Engineer: What is the target, and where does the binder sit?

Analyst: It is ferrous iron transport protein A from the PVC group of bacteria. The modelled site combines a largely hydrophobic helical patch with a neighbouring strand. The structures, and every gain, loss or tie, are computational estimates rather than measurements.

Engineer: The target sequence is: MTTVHHSHQTHHPAPHHAGVPLTHTRPGQRIRVIAVDAGHALVARLCALGLTPGITAEVVAVGAGPVVLNVMGSRIVLGHGMADQVRVRLAPVASPAR

The starting nanobody, our first template, is: QVQLQESGGGLVQAGGSLRLSCAASGGTSSINANGWFRQAPGKEREFVAASFVSTGSAYYADSVRGRFTISRDNAKNTVYLEMNSLKPEDTAVYYCAADPSARYGIMVLSGFDFWGQGTQVTVSS

Predicted complex (target, then binder):
């Protein structure tokens, strides 16, 4: 199948196609950040803390309060409103079934 | 520079309650998050509780969840740690910490920038 060269399109991270908000995860899940629905300054700050699209993290705590992630051994705490703006999907687990 | 001053420590019997205060001063216009840490003799400093100033949203260490409450009075620029059902193992020097950076509701628990001098809490059995 031939890959068609794309015209410029506005891509928004549509909720129904691009995973879930970080607040909709469960403790113990490994997740990959796929988008951050926030202003440029906030995106840059998350990237500086290691939360760039494509990076995997472990969910340590999630609920009505803040979300806590483990990113390469560091505990990062995001306020609930902030965490709602981070879109993720489950990362492949390094499973023995591979 | 943010300056932090703890108060309210002391001696209390097991099962008792104590409220610590941490007053912030020093001309900074905003603090992103406040935290409480403690260090018992011969142990490393450990996280107790933290909250975001903007929302009041809080995160607690498992050992204190349900017994301790962090809160803030924005008008007084003061954060509190209310400690209930105290146990001898809660005996420690308690430190207030702050992160005045504009990280918009993000904090790294190993990265608080400003610290008070500490206040002693002793829980007798």

With each chain numbered sequentially, what touches what?

Analyst: In the binder's CDR3, Gly105, Met107 and Leu109 form backbone hydrogen bonds with target Gly79, Val77 and Arg75, respectively. Binder Ile106 rests against target Leu46, Leu49 and Met82, while Phe52 and Tyr59 contribute from CDR2.

Engineer: Our substitutions are all in the binder. What is the net effect of Ser57 to Arg with Arg103 to Asn?

Analyst: A predicted net loss in binding. Arg57 settles against target Pro66, but the shorter Asn103 gives up most of the contact with target Arg45, which may outweigh that gain.

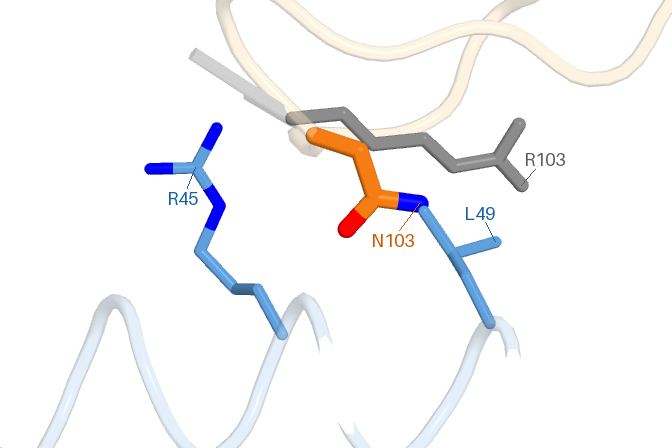
Arg103 to Asn near target Arg45 and Leu49, with the old side chain gray, the new one orange and target residues blue. In every panel, a dashed line is a polar contact in that particular model; only those that persist from model to model count as bonds in the text.

Engineer: Would dropping the mutant with Tyr59 to Asn, Ala102 to Leu and Gly105 to Ala mean missing a better binder?

Analyst: No, predicted binding declines sharply, and no reliable pose emerges. Asn59 lacks the ring that covered target Val68, and a methyl group at 105 may crowd the backbone bond to target Gly79.

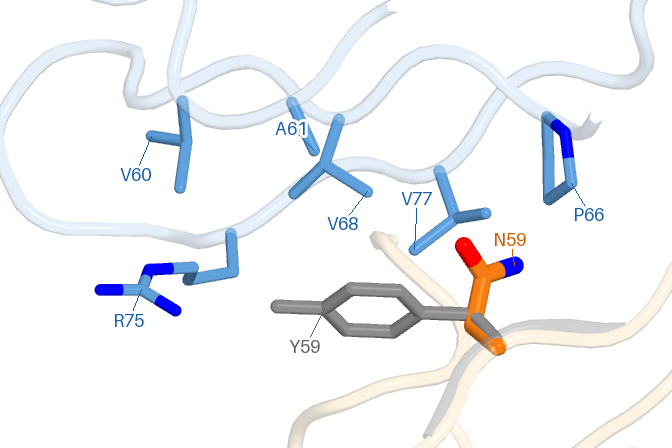
Tyr59 to Asn, overlaid on the earlier pose, near target Val68, Arg75 and Val77.

Engineer: Is Arg103 to Lys with Ser110 to Asn an improvement over the template?

Analyst: No, it is predicted to be on par. Lys103 loosens contact with target Arg45, while binder Ser101 gains a backbone hydrogen bond to that residue, perhaps compensating. Asn110 only grazes target Ser74.

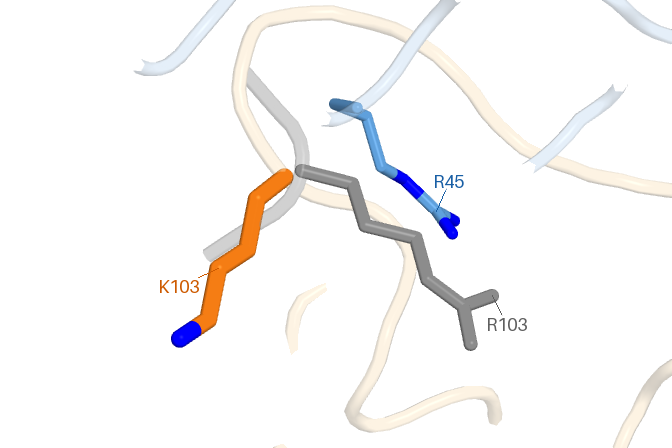
Arg103 to Lys beside target Arg45.

Engineer: Does Tyr104 to Phe with Ser110 to Asn enhance binding?

Analyst: Yes, it enhances predicted binding, and this mutant becomes the template. Phe104 keeps the contact with target Arg45 and adds Ala41, while Asn110 brushes the strand. Shedding the hydroxyl may suit this nonpolar spot, though neither substitution is tested alone.

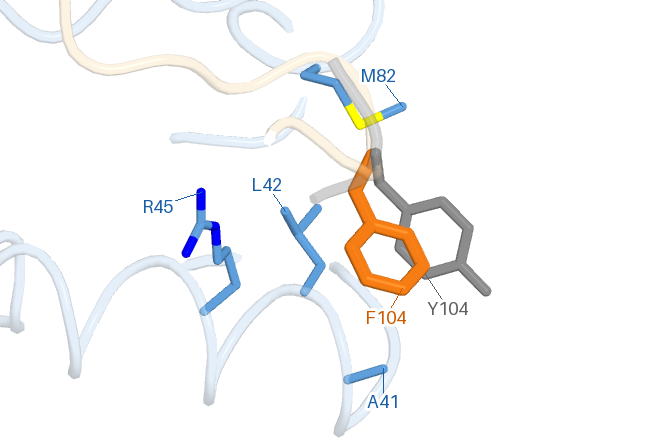
Tyr104 to Phe near target Ala41, Leu42, Arg45 and Met82.

Engineer: Would you expect Ser101 to Ala, Ile106 to Val and Asn110 to Tyr to help engagement?

Analyst: No, they should hinder it greatly, and the model cannot place the binder with confidence. Ile106 lay against target Leu42 and Leu46, and the smaller valine may underfill that space.

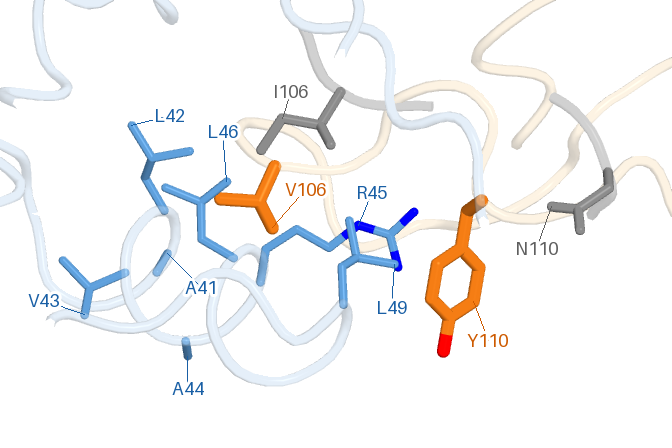
Ile106 to Val and Asn110 to Tyr, overlaid on the earlier pose, with target Leu42, Arg45, Leu46 and Leu49.

Engineer: What does Ser101 to Asn with Leu109 to Tyr do to affinity?

Analyst: It lowers predicted affinity steeply, leaving no dependable pose. Leu109 fitted against target Arg75 and Val77, where a broad ring may sit poorly. The hydrogen bond from Ser101 to target Arg45 could also be disturbed.

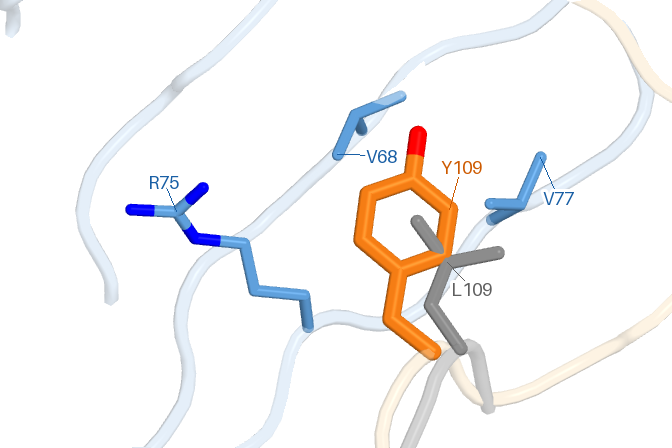
Leu109 to Tyr near target Val68, Arg75 and Val77.

Engineer: What is the net effect of Leu109 to Asp with Asn110 to Tyr?

Analyst: A large predicted loss, with the binding mode unresolved. Aspartate could in principle pair with target Arg75, but it sacrifices the hydrophobic contact with Val77. Tyr110 may share the blame.

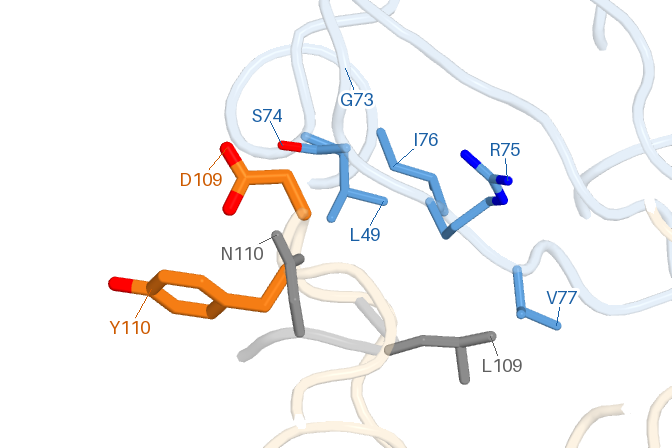
Leu109 to Asp and Asn110 to Tyr near target Ser74, Arg75 and Val77.

Engineer: If I drop the mutant with Thr55 to Ser, Arg103 to Pro and Gly111 to Gln, do I miss a better binder?

Analyst: Yes, it is predicted to bind better and becomes the template. Arg103 had no lasting contact left, whereas Pro103 nestles against target Ala41, Leu42 and Arg45, and binder Ile106 regains target Leu49 and Met82. Ser55 stays clear of the target and Gln111 only skims Leu49. Proline's compact, rigid ring is a plausible cause, but it is not isolated.

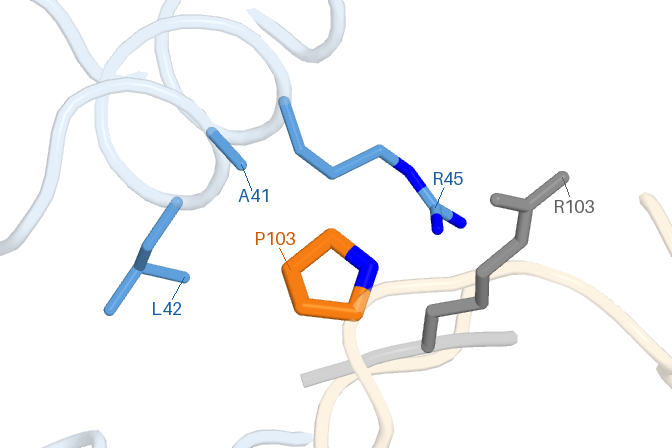
Arg103 to Pro beside target Ala41, Leu42 and Arg45.

Engineer: Is Pro103 to Val with Gly105 to Asn an improvement?

Analyst: No, it is a big predicted step backward, without a credible pose. Valine lacks the ring that met the target helix, and Asn105, like alanine earlier, may crowd the approach to target Gly79.

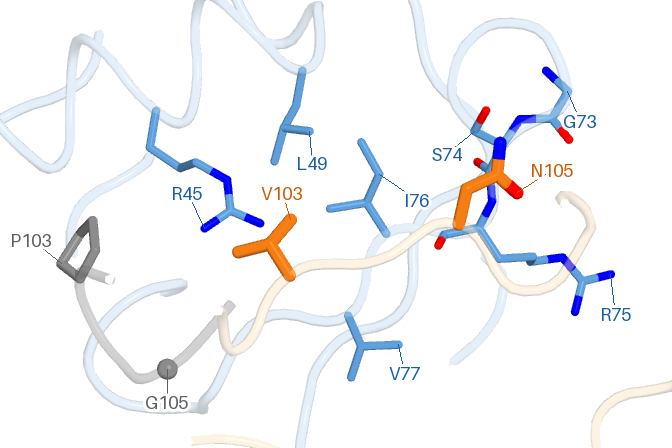
Pro103 to Val and Gly105 to Asn, overlaid on the earlier pose, with target Arg45, Leu49 and Val77.

Engineer: Do Pro103 to Leu, Ile106 to Val and Leu109 to Pro enhance binding?

Analyst: No, they greatly reduce predicted binding, and the placement is uncertain. All three replace well-seated residues. Proline also lacks an amide hydrogen, so at 109 it could break the backbone pairing with target Arg75.

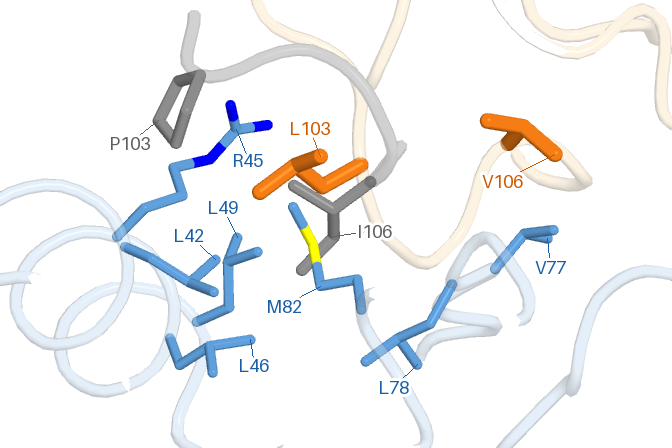
Pro103 to Leu and Ile106 to Val, overlaid on the earlier pose, near target Leu42, Leu46, Leu49 and Met82.

Engineer: Would you expect Leu109 to Phe with Asn110 to Gln to help?

Analyst: No, it should hinder engagement considerably. Phe109 still lies against target Arg75 and Val77, but its backbone bond to Arg75 disappears, as does a hydrogen bond the template makes there through Tyr59. The ring may displace both, while Gln110 makes only glancing contact.

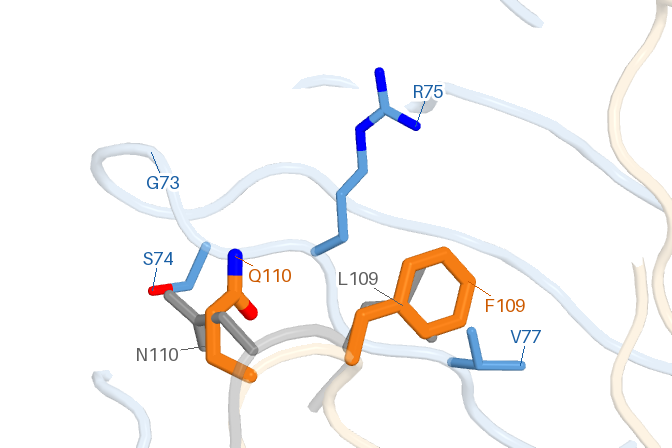
Leu109 to Phe and Asn110 to Gln near target Ser74, Arg75 and Val77.

Engineer: What do Asn32 to Lys, Phe52 to Leu and Ser101 to Asn do to affinity?

Analyst: They lower predicted affinity markedly. Phe52 covered target Val77, Leu78 and Gly79, and leucine loses all of that. The hydrogen bonds from binder Tyr59 and Gly105 also go, and new contacts through Phe104 and Asn110 apparently fail to compensate.

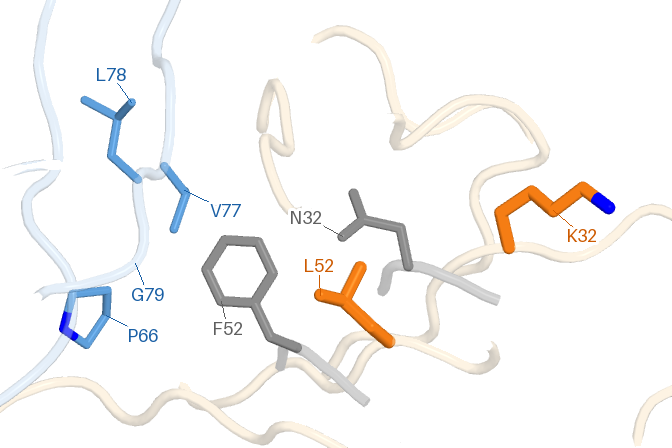
Phe52 to Leu and Asn32 to Lys, with target Pro66, Val77, Leu78 and Gly79.

Engineer: What is the net effect of Ser57 to Thr with Gly105 to Leu?

Analyst: A heavy predicted loss, with no trustworthy pose. Threonine is a modest change beside target Pro66, so I suspect Leu105, given how alanine and asparagine fared there.

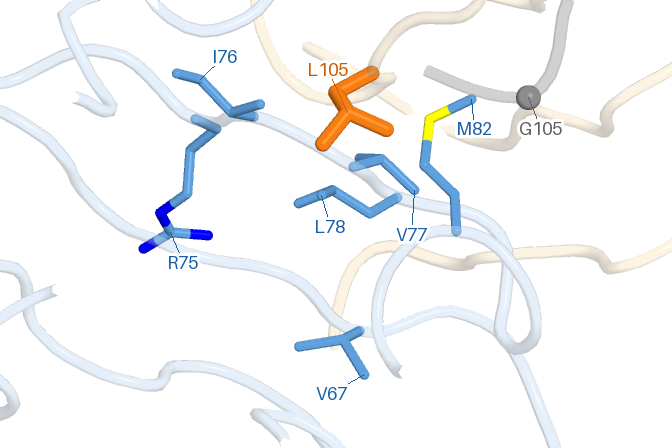
Gly105 to Leu, overlaid on the earlier pose, near target Val77, Leu78 and Met82.

Engineer: Would dropping Asn32 to Lys, Pro103 to Phe and Phe104 to Tyr cost us a better binder?

Analyst: No, this mutant's predicted binding falls a long way. Phe103 only grazes target Arg45, suggesting it cannot take proline's seat. Tyr104 picks up target Ala41 and Leu42, but binder Tyr59 loses its hydrogen bond and Ile106 leaves target Leu49.

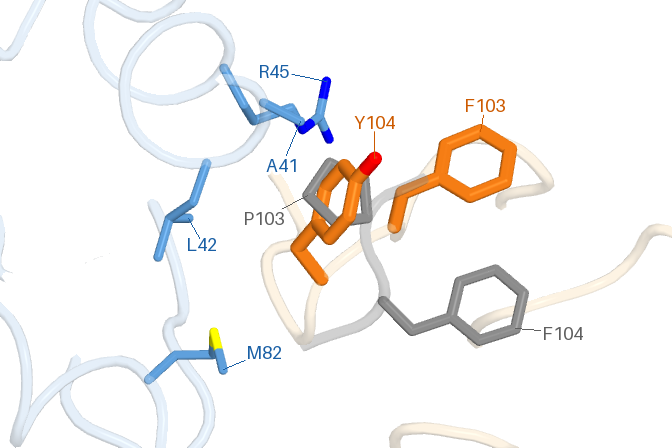
Pro103 to Phe and Phe104 to Tyr near target Ala41, Leu42, Arg45 and Met82.

Engineer: Is Tyr59 to Gln with Ser101 to Trp an improvement?

Analyst: No, it is predicted to be far weaker, and no pose is convincing. Glutamine probably cannot both cover target Val68 and hydrogen-bond to Arg75 as tyrosine does. Bulky Trp101 might also distort the loop.

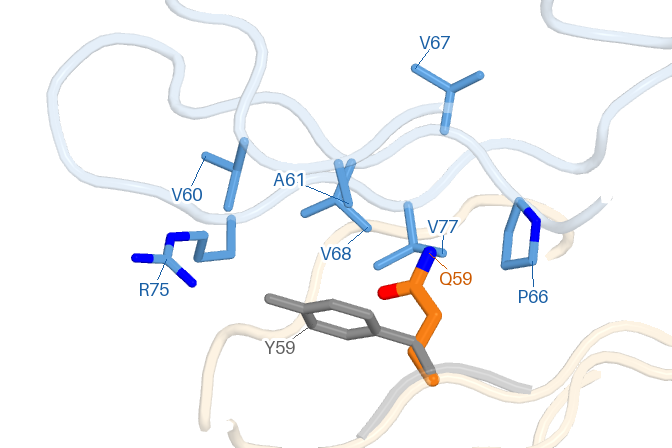
Tyr59 to Gln, overlaid on the earlier pose, near target Val68, Arg75 and Val77.

Engineer: Does Phe52 to Leu with Asn110 to Ser enhance binding?

Analyst: No, it reduces predicted binding substantially. Leu52 scarcely reaches target Val77, Leu78 and Gly79, whereas Ser110 gives up only a faint contact with target Ser74. The missing ring is the likelier cause.

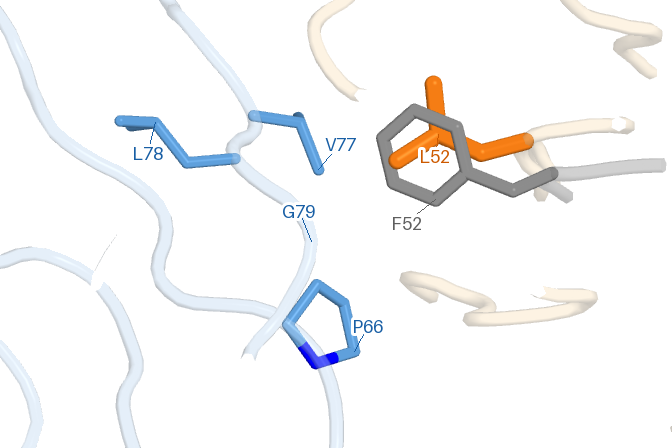
Phe52 to Leu near target Pro66, Val77, Leu78 and Gly79.

Engineer: Which design comes out best overall?

Analyst: The template carrying Thr55 to Ser, Arg103 to Pro, Tyr104 to Phe, Ser110 to Asn and Gly111 to Gln. It is predicted to bind far better than the start, with moderate confidence in its interface.

Its sequence is: QVQLQESGGGLVQAGGSLRLSCAASGGTSSINANGWFRQAPGKEREFVAASFVSSGSAYYADSVRGRFTISRDNAKNTVYLEMNSLKPEDTAVYYCAADPSAPFGIMVLNQFDFWGQGTQVTVSS

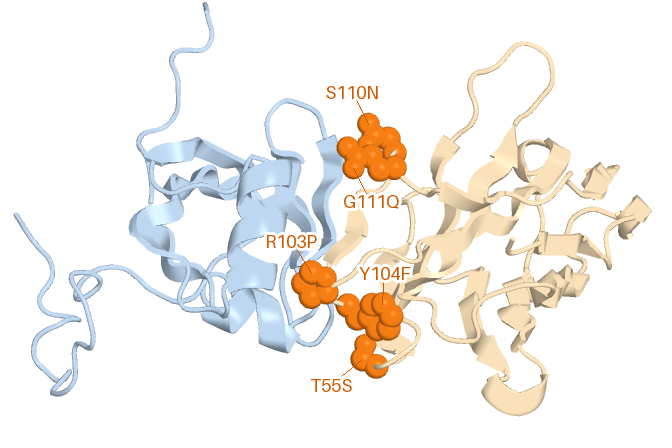
The whole final complex, with the target pale blue, the binder pale orange and side chains that differ from the start as orange spheres.

Engineer: What does this target want from a binder?

Analyst: The predictions favor a CDR3 that pairs its backbone with the target strand through Gly105, Met107 and Leu109. They favor compact proline at 103 against the helix, isoleucine at 106 among the target's leucines and Met82, and valine at 108 against target Leu49. In CDR2, they favor aromatic Phe52 over target Val77 to Gly79, and Tyr59 bridging target Val68 and Arg75.

They argue against any side chain at 105, shrinking 106, losing the rings at 52 or 59, and an aromatic, acidic or proline residue at 109. Because substitutions always come in groups here, each of these preferences is an inference.